# Which antibody substitutions suit SdhE?

The target is FAD assembly factor SdhE from an unclassified Leptolyngbya.

Target sequence: MVTLELELHRWLTTVLRNNPTKVDIDDCLDLLGKLSQSEKQAFWIWLTQHDPNLKQWLTQQGQQRRAA

Starting antibody Fv, with its heavy chain (HC) and light chain (LC) each numbered sequentially: VH: QVQLKESGPGLVAPSQSLSITCTVSGFNLAGVHMHWVRQPPGKGLEWLGMIWPSGSTGYNSALKSRLSISKDNSKSQVFLKMNSLQTDDTAMYYCARSLGVNKRFELLRVYWGQGTLVTVSA VL: DIVMTQSHKFMSTSVGDRVSITCKASQDVENYLAWYQQKPGQSPKLLIYSASSRATGVPDRFTGSGSGTDFTFTISSVQAEDLAVYYCQQSYNGPITFGGGTKLELK

Modelled complex:
């Protein structure tokens, strides 16, 4: 099925592959933050299997934003 | 810095078509929802339609037969076309951006353009 | 379509007062409800999204509450710069629809 995970992955890669601005990165992080707990879990499980490098990168960006 | 700017014709005769361009900067157009909203002078806001990151569109049901929304991500432009204009289509026309990831319209991180006035007069 | 009703077109207030503006949806919109502020000659500004979440940079005096069909926007202590028209908006289903607006005026 066309799933939330697939749509979100397409969105993230479309934005992040085109020289993202700080606004783009903040948009991505805020969007992920609006997901329900169950949606986050499903997405992170899916992402670990299909694009672990993107998962790692997003984790780092979230940590950096919280530290700032 | 997020910027959105509408550019339209100003004055249009009845029965003609309206074309407005929204030019954006400071973010990647490909990743956001883009909306068109109008406001007749002294009146309230009316949502016209939107375009998703995928290029899919949705429209105000009362106006759907007259509306077309498209975009060109490489130019950072969103387009509104409205056919068969009448005088009651006179309004300020705005573009706006938002985010969302599900079938519901989640209005997160919303920014509006300044608007462009379109007057429909004989 | 989902009709959004703001029962008061105008509300008079004084600086320092607490003001509440209501919005009713014609069907359940869960928490997909936003509040916008619009000052004369300006485009609308998002204040509240998801019924109760303040947008970035929005002062604490602005709050939103409610879910389902009945929503309230509150200014805890009105400032002169808060004089504007306030709109609710549902984003539960397309077409997206706005309330008719409530203009906040000084006495």
């Amino acid at each position: 099925m066309v799933t939330l995970e697939l749509e979100l992955h397409r969105w993230l890669t479309t934005v992040l592959r085109n020289n993202p601005t700080k606004v783009d990165i903040d948009d991505c992080l805020d969007l992920l933050g609006k997901l329900s707990q169950s949606e986050k879990q499903a997405f992170w499980i899916w992402l670990t299997q299909h694009d672990p490098n993107l998962k790692q990168w997003l984790t780092q960006q979230g940590q950096q934003r919280r530290a700032a | 810095q997020v910027q959105l700017k509408e550019s339209g014709p100003g004055l249009v005769a009845p029965s003609q078509s309206l074309s407005i361009t929204c030019t954006v900067s400071g973010f990647n157009l490909a990743g956001v929802h883009m909306h068109w909203v109008r406001q007749p002078p002294g009146k309230g806001l009316e949502w016209l339609g939107m375009i998703w990151p995928s290029g899919s569109t949705g429209y105000n049901s009362a106006l759907k037969s007259r509306l077309s929304i498209s975009k060109d991500n490489s130019k950072s432009q969103v387009f509104l076309k409205m056919n068969s204009l009448q005088t009651d289509d006179t309004a300020m026309y705005y573009c706006a951006r938002s985010l969302g990831v599900n079938k519901r319209f989640e209005l997160l991180r919303v920014y509006w353009g300044q608007g462009t006035l379109v007057t429909v007069s004989a | 379509d989902i009709v959004m009703t703001q029962s008061h077109k105008f509300m008079s207030t004084s600086v320092g007062d607490r003001v509440s503006i209501t919005c009713k949806a014609s069907q359940d919109v869960e928490n997909y409800l936003a509040w916008y502020q619009q000052k004369p000659g300006q485009s609308p500004k998002l204040l509240i999204y998801s019924a109760s979440s303040r947008a970035t940079g929005v002062p604490d005096r602005f709050t939103g509450s409610g879910s389902g069909t009945d929503f309230t926007f509150t200014i805890s202590s009105v400032q002169a710069e808060d004089l504007a028209v306030y709109y609710c908006q549902q984003s539960y289903n397309g077409p997206i629809t706005f309330g008719g607006g409530t203009k906040l005026e000084l006495k």

All structures and binding effects described here come from computation, and none has been measured.

## 1. HC Asn28Leu and Gly100Asn

Together, HC Asn28Leu and Gly100Asn are predicted to weaken binding relative to the starting design, which is kept. HC Asn28 rests against target Val15 and hydrogen bonds through its backbone to target Asp24, while HC Gly100 grazes target Leu31. The variant cannot be placed reliably on the target, so its contacts offer no explanation.

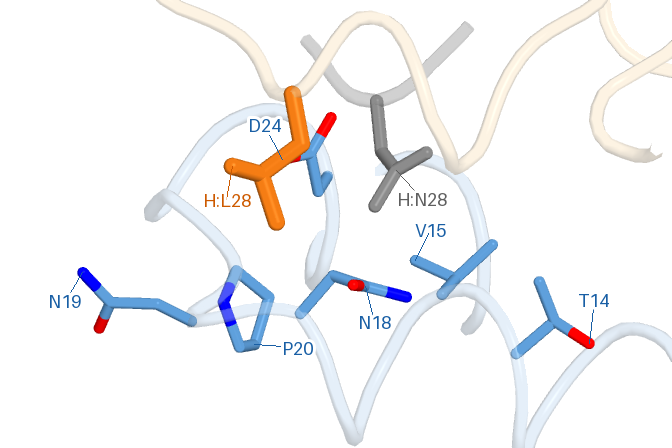
HC Asn28Leu is shown near target Val15, Asn18 and Asp24, with the old side chain gray, the new one orange and target residues blue. Here and below, any dashes link polar atoms that lie close in one sampled model; some don't hold up in repeat predictions, and the text doesn't count them.

## 2. HC Pro53Leu and LC Tyr32Asn

With HC Pro53Leu and LC Tyr32Asn, predicted binding is much stronger. In CDR-H2, HC Pro53 has no stable target contact, and leucine only brushes target Trp11. LC position 32 makes no lasting contact before or after.

Elsewhere, HC Asn28 gains a hydrogen bond to the backbone of target Thr14, and HC Asn102 settles against target Glu7. The benefit may therefore be indirect, through a shift in the loops, but neither substitution can be credited alone. Both are carried forward.

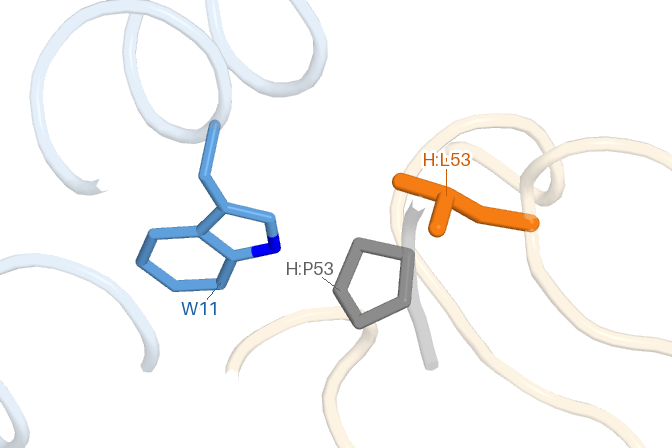
HC Pro53Leu is shown beside target Trp11.

## 3. HC Leu108Glu

HC Leu108Glu is expected to hurt badly and is dropped. This CDR-H3 leucine lies against target Asp30 and Lys34. Glutamate forms a salt bridge with the lysine but also brings negative charge close to the aspartate. That repulsion, along with the loss of nonpolar packing, probably outweighs the new bridge. When adding a charge, check all its neighbors.

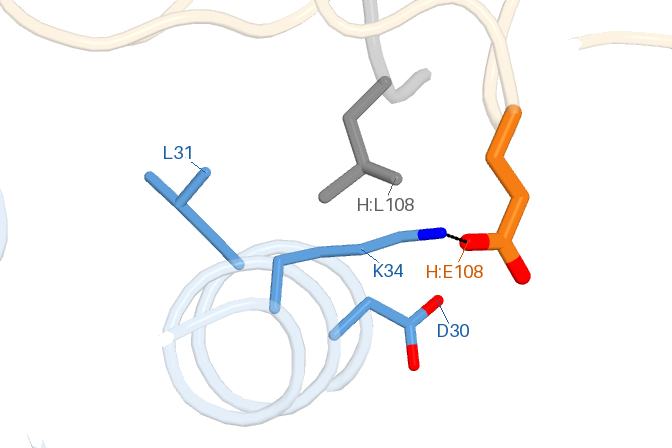
HC Leu108Glu appears with target Asp30, Leu31 and Lys34.

## 4. HC Val101Leu, Asn102Gly and Leu108Lys

The variant with HC Val101Leu, Asn102Gly and Leu108Lys is predicted to bind far worse than the best design so far. HC Val101 contacts target Trp11 and Leu31, whereas leucine keeps only the tryptophan. Glycine at HC 102 gives up the hydrogen bond and packing with target Glu7. Lysine at HC 108 hardly reaches target Asp30 and loses target Lys34, which may repel it.

HC Arg109 also stops packing against target Asp26 and Asp27. The CDR-H3 interface seems to loosen broadly, and none of the substitutions is kept.

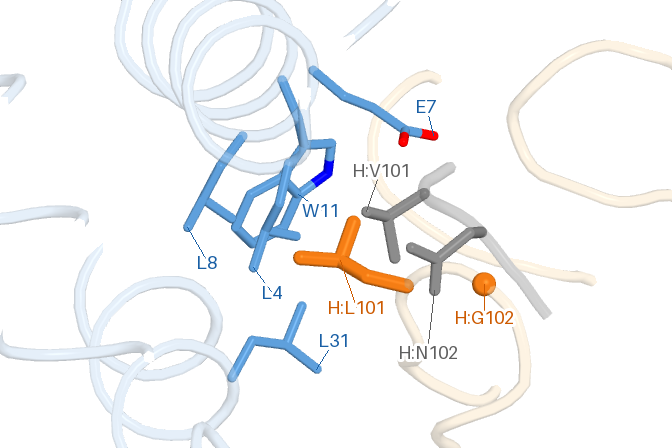
HC Val101Leu and Asn102Gly are drawn with target Glu7, Trp11 and Leu31.

## 5. HC Phe27His and Val101Lys

Predicted binding is far weaker with HC Phe27His and Val101Lys, so both are discarded. HC Phe27 lightly touches target Thr21, Val23 and Asp24, and HC Val101 sits against target Trp11 and Leu31. No dependable pose emerges for the variant. A charged lysine plausibly suits that hydrophobic patch poorly, although the histidine may contribute too.

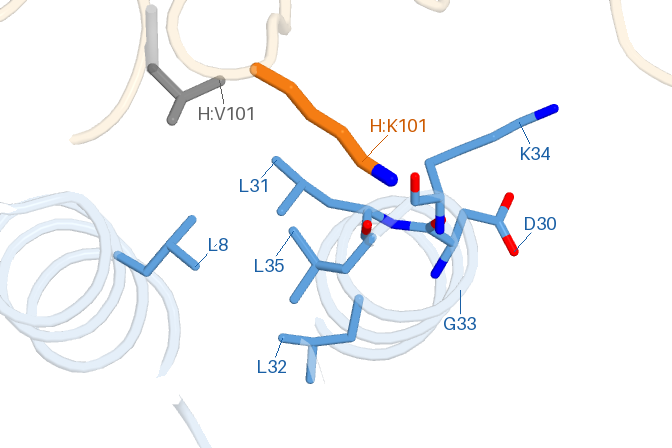
HC Val101Lys, overlaid on the earlier design's pose, is shown near target Leu8, Leu31 and Lys34.

## 6. HC Phe105His

On its own, HC Phe105His is far inferior by the score, and phenylalanine stays. This CDR-H3 residue has no persistent target contact in the best design so far, and the variant's placement is uncertain, so contacts do not explain the loss. One possibility is that the loop needs a hydrophobic residue here to hold its shape.

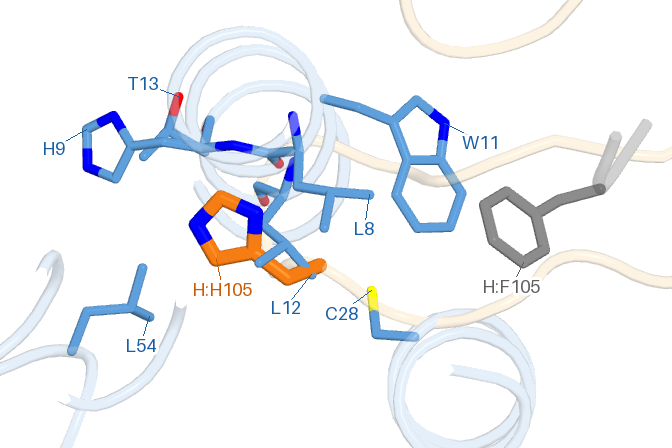
HC Phe105His, overlaid on the earlier design's pose, appears with target Leu8, Trp11 and Leu12.

## 7. HC Leu99Pro, Val101Leu and Leu108Lys

Combining HC Leu99Pro, Val101Leu and Leu108Lys is predicted to weaken binding greatly, and the set is rejected. HC Leu99 lies against target Asp27 and Leu31, while HC Val101 and Leu108 between them cover target Trp11, Asp30, Leu31 and Lys34. The variant has no trustworthy pose. Proline may distort CDR-H3, but the other substitutions also occur in variant 4 and could be responsible.

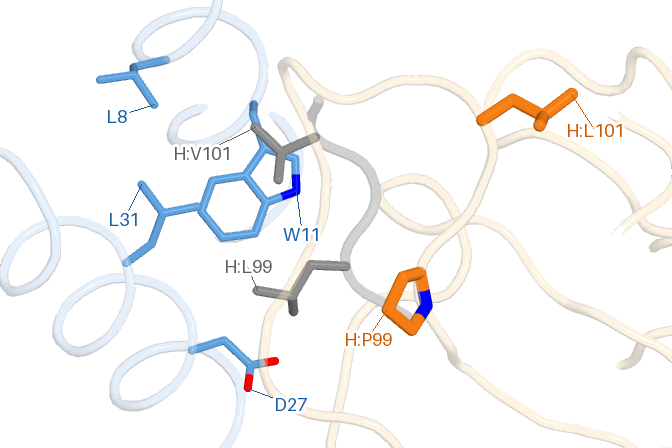
HC Val101Leu and Leu99Pro are superimposed on the earlier design's pose, with target Leu8, Trp11, Asp27 and Leu31.

## 8. HC Gly26Lys, HC Gly100Arg and LC Tyr49Ser

HC Gly26Lys, HC Gly100Arg and LC Tyr49Ser are together expected to hurt a great deal, and are not retained. HC position 26 keeps its hydrogen bond to target Thr21, which uses the binder's backbone. Arginine at HC 100 loses the glycine's slight contact with target Trp11, and serine at LC 49 loses the framework tyrosine's slight contact with target Lys34.

HC Asn28 also loses its bond to target Thr14, and HC Arg109 its packing against target Asp27. Perhaps a bulky replacement for glycine displaces a loop.

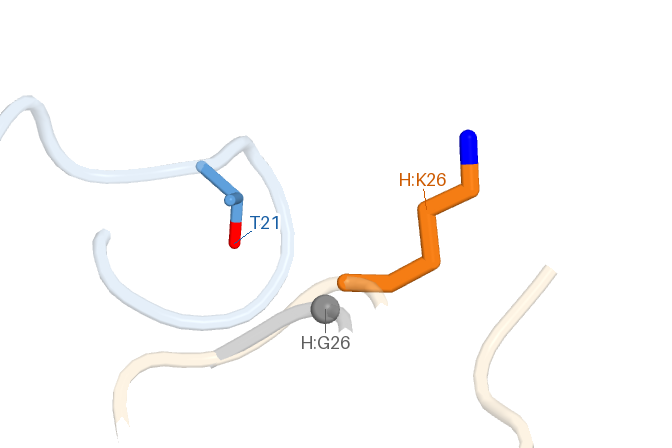
HC Gly26Lys is drawn next to target Thr21.

## 9. HC Phe27Lys and Gly100Trp

The pairing of HC Phe27Lys and Gly100Trp is predicted to bind much worse and is set aside. Both original residues only skim the target, HC Phe27 around target Val23 and HC Gly100 at target Trp11. The new contacts cannot be assigned with confidence. Asparagine, arginine and tryptophan at HC 100 all appear in losing variants, suggesting a need for glycine's size or flexibility, though none is tested alone.

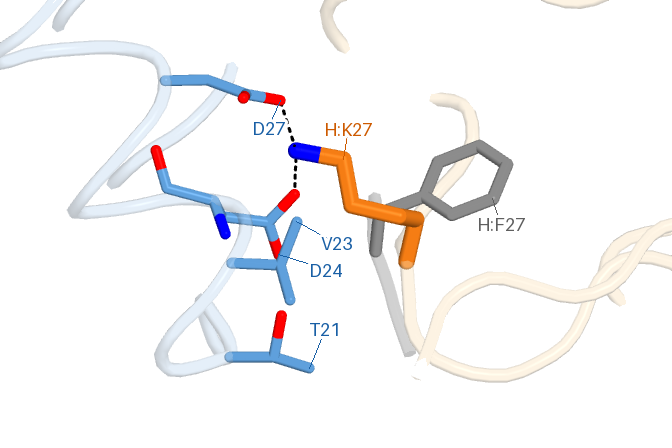
HC Phe27Lys appears with target Thr21, Val23, Asp24 and Asp27.

## 10. HC Arg104Asn

HC Arg104Asn is predicted to weaken binding, so arginine remains. It forms a salt bridge from CDR-H3 to target Glu39, whereas the shorter, neutral asparagine finds no stable partner. Packing also disappears between HC Val101 and target Trp11, and between HC Asn102 and target Glu7. The bridge probably helps hold this stretch of loop in place.

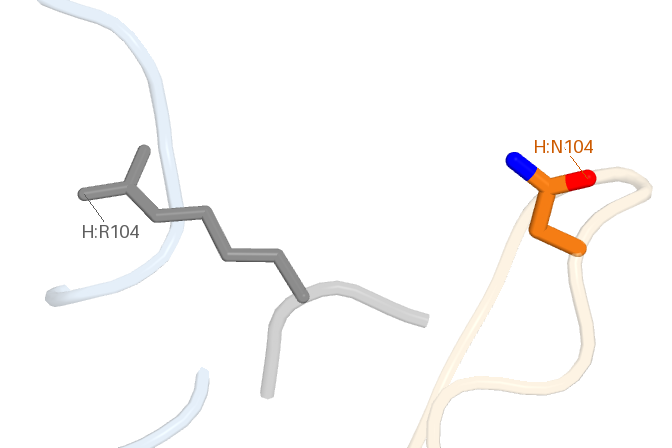
HC Arg104Asn is shown with the old binder laid onto the new pose, and no target residue near enough to draw.

## 11. HC Phe27Ser

HC Phe27Ser is expected to help, and this variant becomes the best design so far. The phenylalanine makes only glancing contact with target Thr21, Val23 and Asp24, while serine hydrogen bonds to that aspartate.

Its CDR-H1 neighbors adjust as well. HC Asn28 trades its bond to the backbone of target Thr14 for bonds to target Asp24 and the backbone of target Asn18, and HC Ala30 now rests against that asparagine. HC Arg109 loses packing with target Asp26 and Asp30. A small hydroxyl side chain apparently lets CDR-H1 fit this polar surface better.

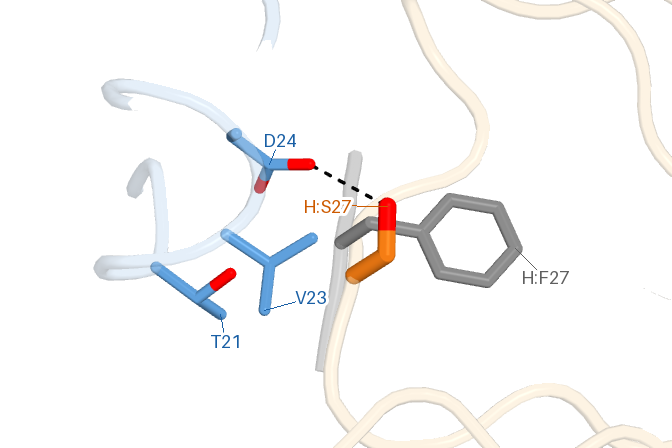
HC Phe27Ser is shown with target Thr21, Val23 and Asp24.

## 12. HC Asn28Lys, Asn102Ile and Phe105Leu

Adding HC Asn28Lys, Asn102Ile and Phe105Leu is predicted to strengthen binding, and all three are carried forward. Lysine at HC 28 keeps the backbone bond to target Asp24 but gives up asparagine's side-chain bonds to target Asn18 and Asp24. It instead bonds to the backbone of target Asn19 and lies along target Thr21.

Isoleucine at HC 102 loses the side-chain bond and packing with target Glu7, keeps the backbone bond, and reaches target Leu4 and Leu8, a sensible hydrophobic match. HC Phe105 by now contacts target Leu31, Lys34 and Leu35, and leucine retains all but the last. Meanwhile, HC Val101 gains target Glu7 and HC Leu99 loses target Trp11. Each substitution's share of the benefit is unknown.

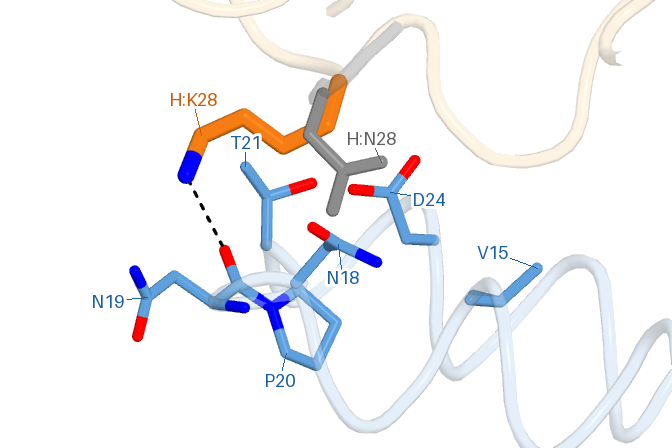
HC Asn28Lys is drawn among target Asn18, Asn19, Thr21 and Asp24.

## 13. HC Ala30Leu, Leu53Val and Arg109Asn

With HC Ala30Leu, Leu53Val and Arg109Asn, the design is inferior by the score and is not adopted. Leucine at HC 30 contacts target Asn18 as alanine does, and valine at HC 53 loses the faint touch on target Trp11. Asparagine at HC 109 replaces the salt bridges to target Asp27 and Asp30 with hydrogen bonds.

HC Lys28 gains packing against target Asn19 and Asp24, but HC Arg97 loses its salt bridge to the latter. Poorer charge pairing with the acidic patch is a likely cause of the decline.

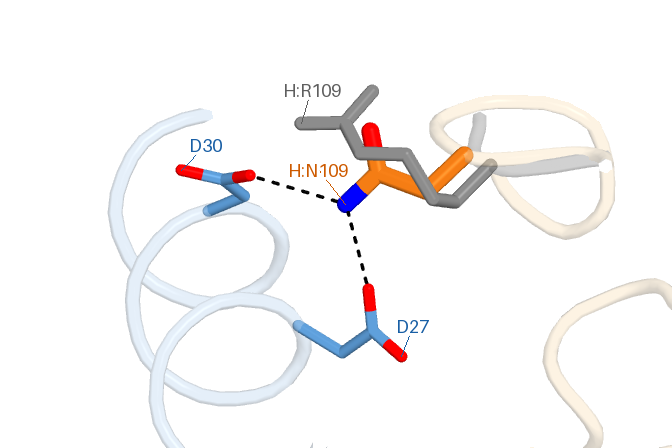
HC Arg109Asn appears beside target Asp27 and Asp30.

## 14. HC Ser27Asp, Lys28His and Leu53Tyr

Predicted binding is much weaker after HC Ser27Asp, Lys28His and Leu53Tyr, so none is kept. HC Ser27 and Lys28 both hydrogen bond to target Asp24, and HC Leu53 sits at the edge of target Trp11. The variant yields no reliable pose, but an aspartate at HC 27 could well be repelled by target Asp24.

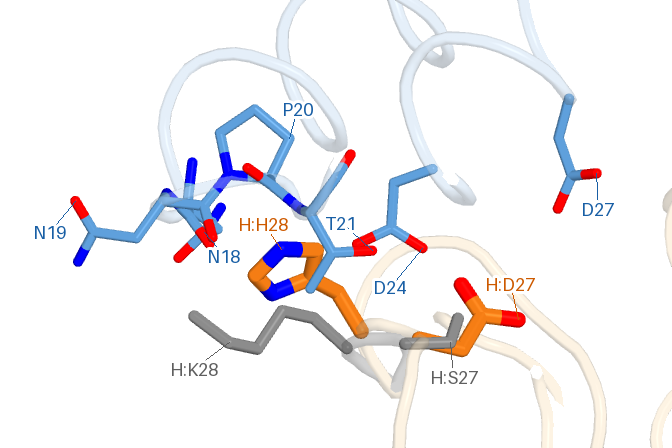
HC Lys28His and Ser27Asp, overlaid on the earlier design's pose, are shown with target Asn19, Thr21 and Asp24.

## 15. HC Leu53Asp, Arg97Lys and Leu99Pro

The combination of HC Leu53Asp, Arg97Lys and Leu99Pro is expected to hurt severely and is dropped. HC Arg97 forms salt bridges with target Asp24 and Asp27, HC Leu99 leans on target Asp27, and HC Leu53 brushes target Trp11. The new arrangement is too uncertain to interpret. Lysine keeps the charge but lacks arginine's broad hydrogen-bonding group, and proline may strain the loop, as suspected in variant 7.

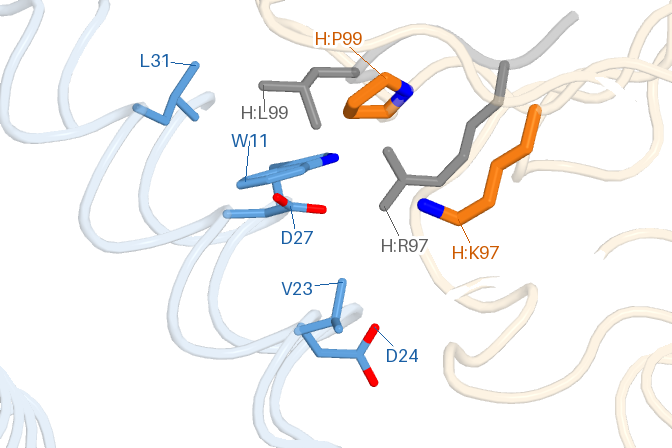
HC Arg97Lys and Leu99Pro are drawn with target Asp24, Asp27 and Leu31.

## 16. HC Ser27Lys and Arg109Phe

A variant carrying HC Ser27Lys and Arg109Phe is predicted to bind far worse, leaving the best design so far unchanged. It removes the hydroxyl that bonds to target Asp24 and the charge that pairs with target Asp27 and Asp30. Without a credible pose, those losses are only a probable explanation, but adding positive charge at HC 27 does not rescue the design.

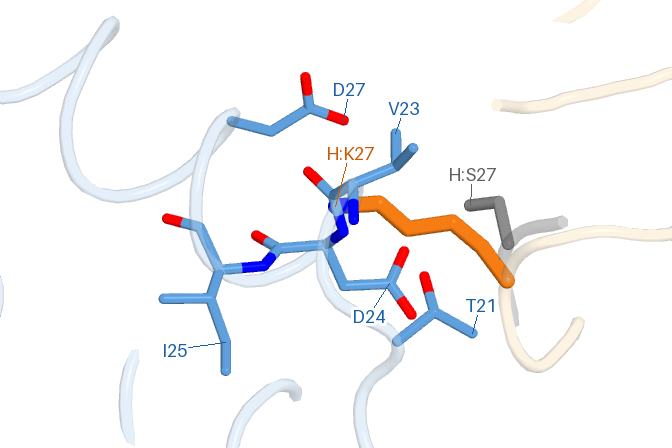
HC Ser27Lys is superimposed on the earlier design's pose near target Thr21, Val23, Asp24 and Asp27.

## The final design and what SdhE wants

The overall best is variant 12, which is predicted to bind far better than the start and has a confidently modelled interface. It carries HC Phe27Ser, Asn28Lys, Pro53Leu, Asn102Ile and Phe105Leu, plus LC Tyr32Asn.

Final sequence: VH: QVQLKESGPGLVAPSQSLSITCTVSGSKLAGVHMHWVRQPPGKGLEWLGMIWLSGSTGYNSALKSRLSISKDNSKSQVFLKMNSLQTDDTAMYYCARSLGVIKRLELLRVYWGQGTLVTVSA VL: DIVMTQSHKFMSTSVGDRVSITCKASQDVENNLAWYQQKPGQSPKLLIYSASSRATGVPDRFTGSGSGTDFTFTISSVQAEDLAVYYCQQSYNGPITFGGGTKLELK

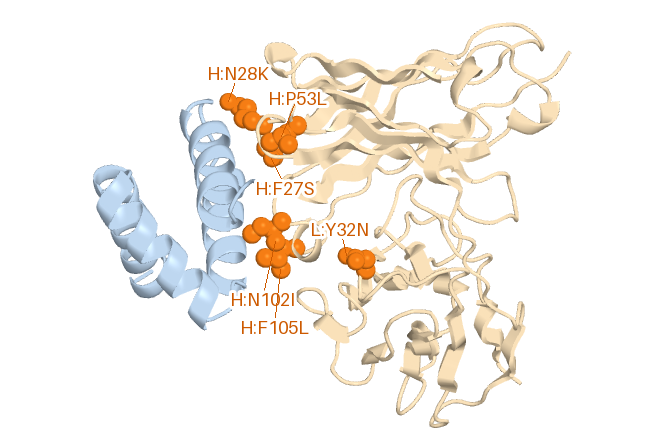
The whole final complex shows the target in pale blue and the binder in pale orange, with side chains that differ from the start as orange spheres.

The predictions favor an interface carried by CDR-H1 and CDR-H3, with arginines facing the target's acidic residues. HC Arg97 pairs with target Asp24 and Asp27, HC Arg109 with target Asp27 and Asp30, and HC Arg104 with target Glu39.

They also favor hydrophobic side chains at HC 99, 101, 102, 105 and 108, covering the helical surface around target Leu4, Leu8, Trp11 and Leu31. In CDR-H1, a small hydrogen bond donor at HC 27 suits target Asp24, supported by backbone bonds from HC Gly26, Lys28 and Gly31. HC Leu53 and LC Asn32 are worth keeping together despite making little direct contact.

The clearest things to avoid, each tested alone, are glutamate at HC 108, histidine at HC 105 and asparagine in place of HC Arg104. Combined variants also argue, less directly, against proline at HC 99, replacing HC Gly100, charged residues at HC 27 or 101, and removing the charge of HC Arg109.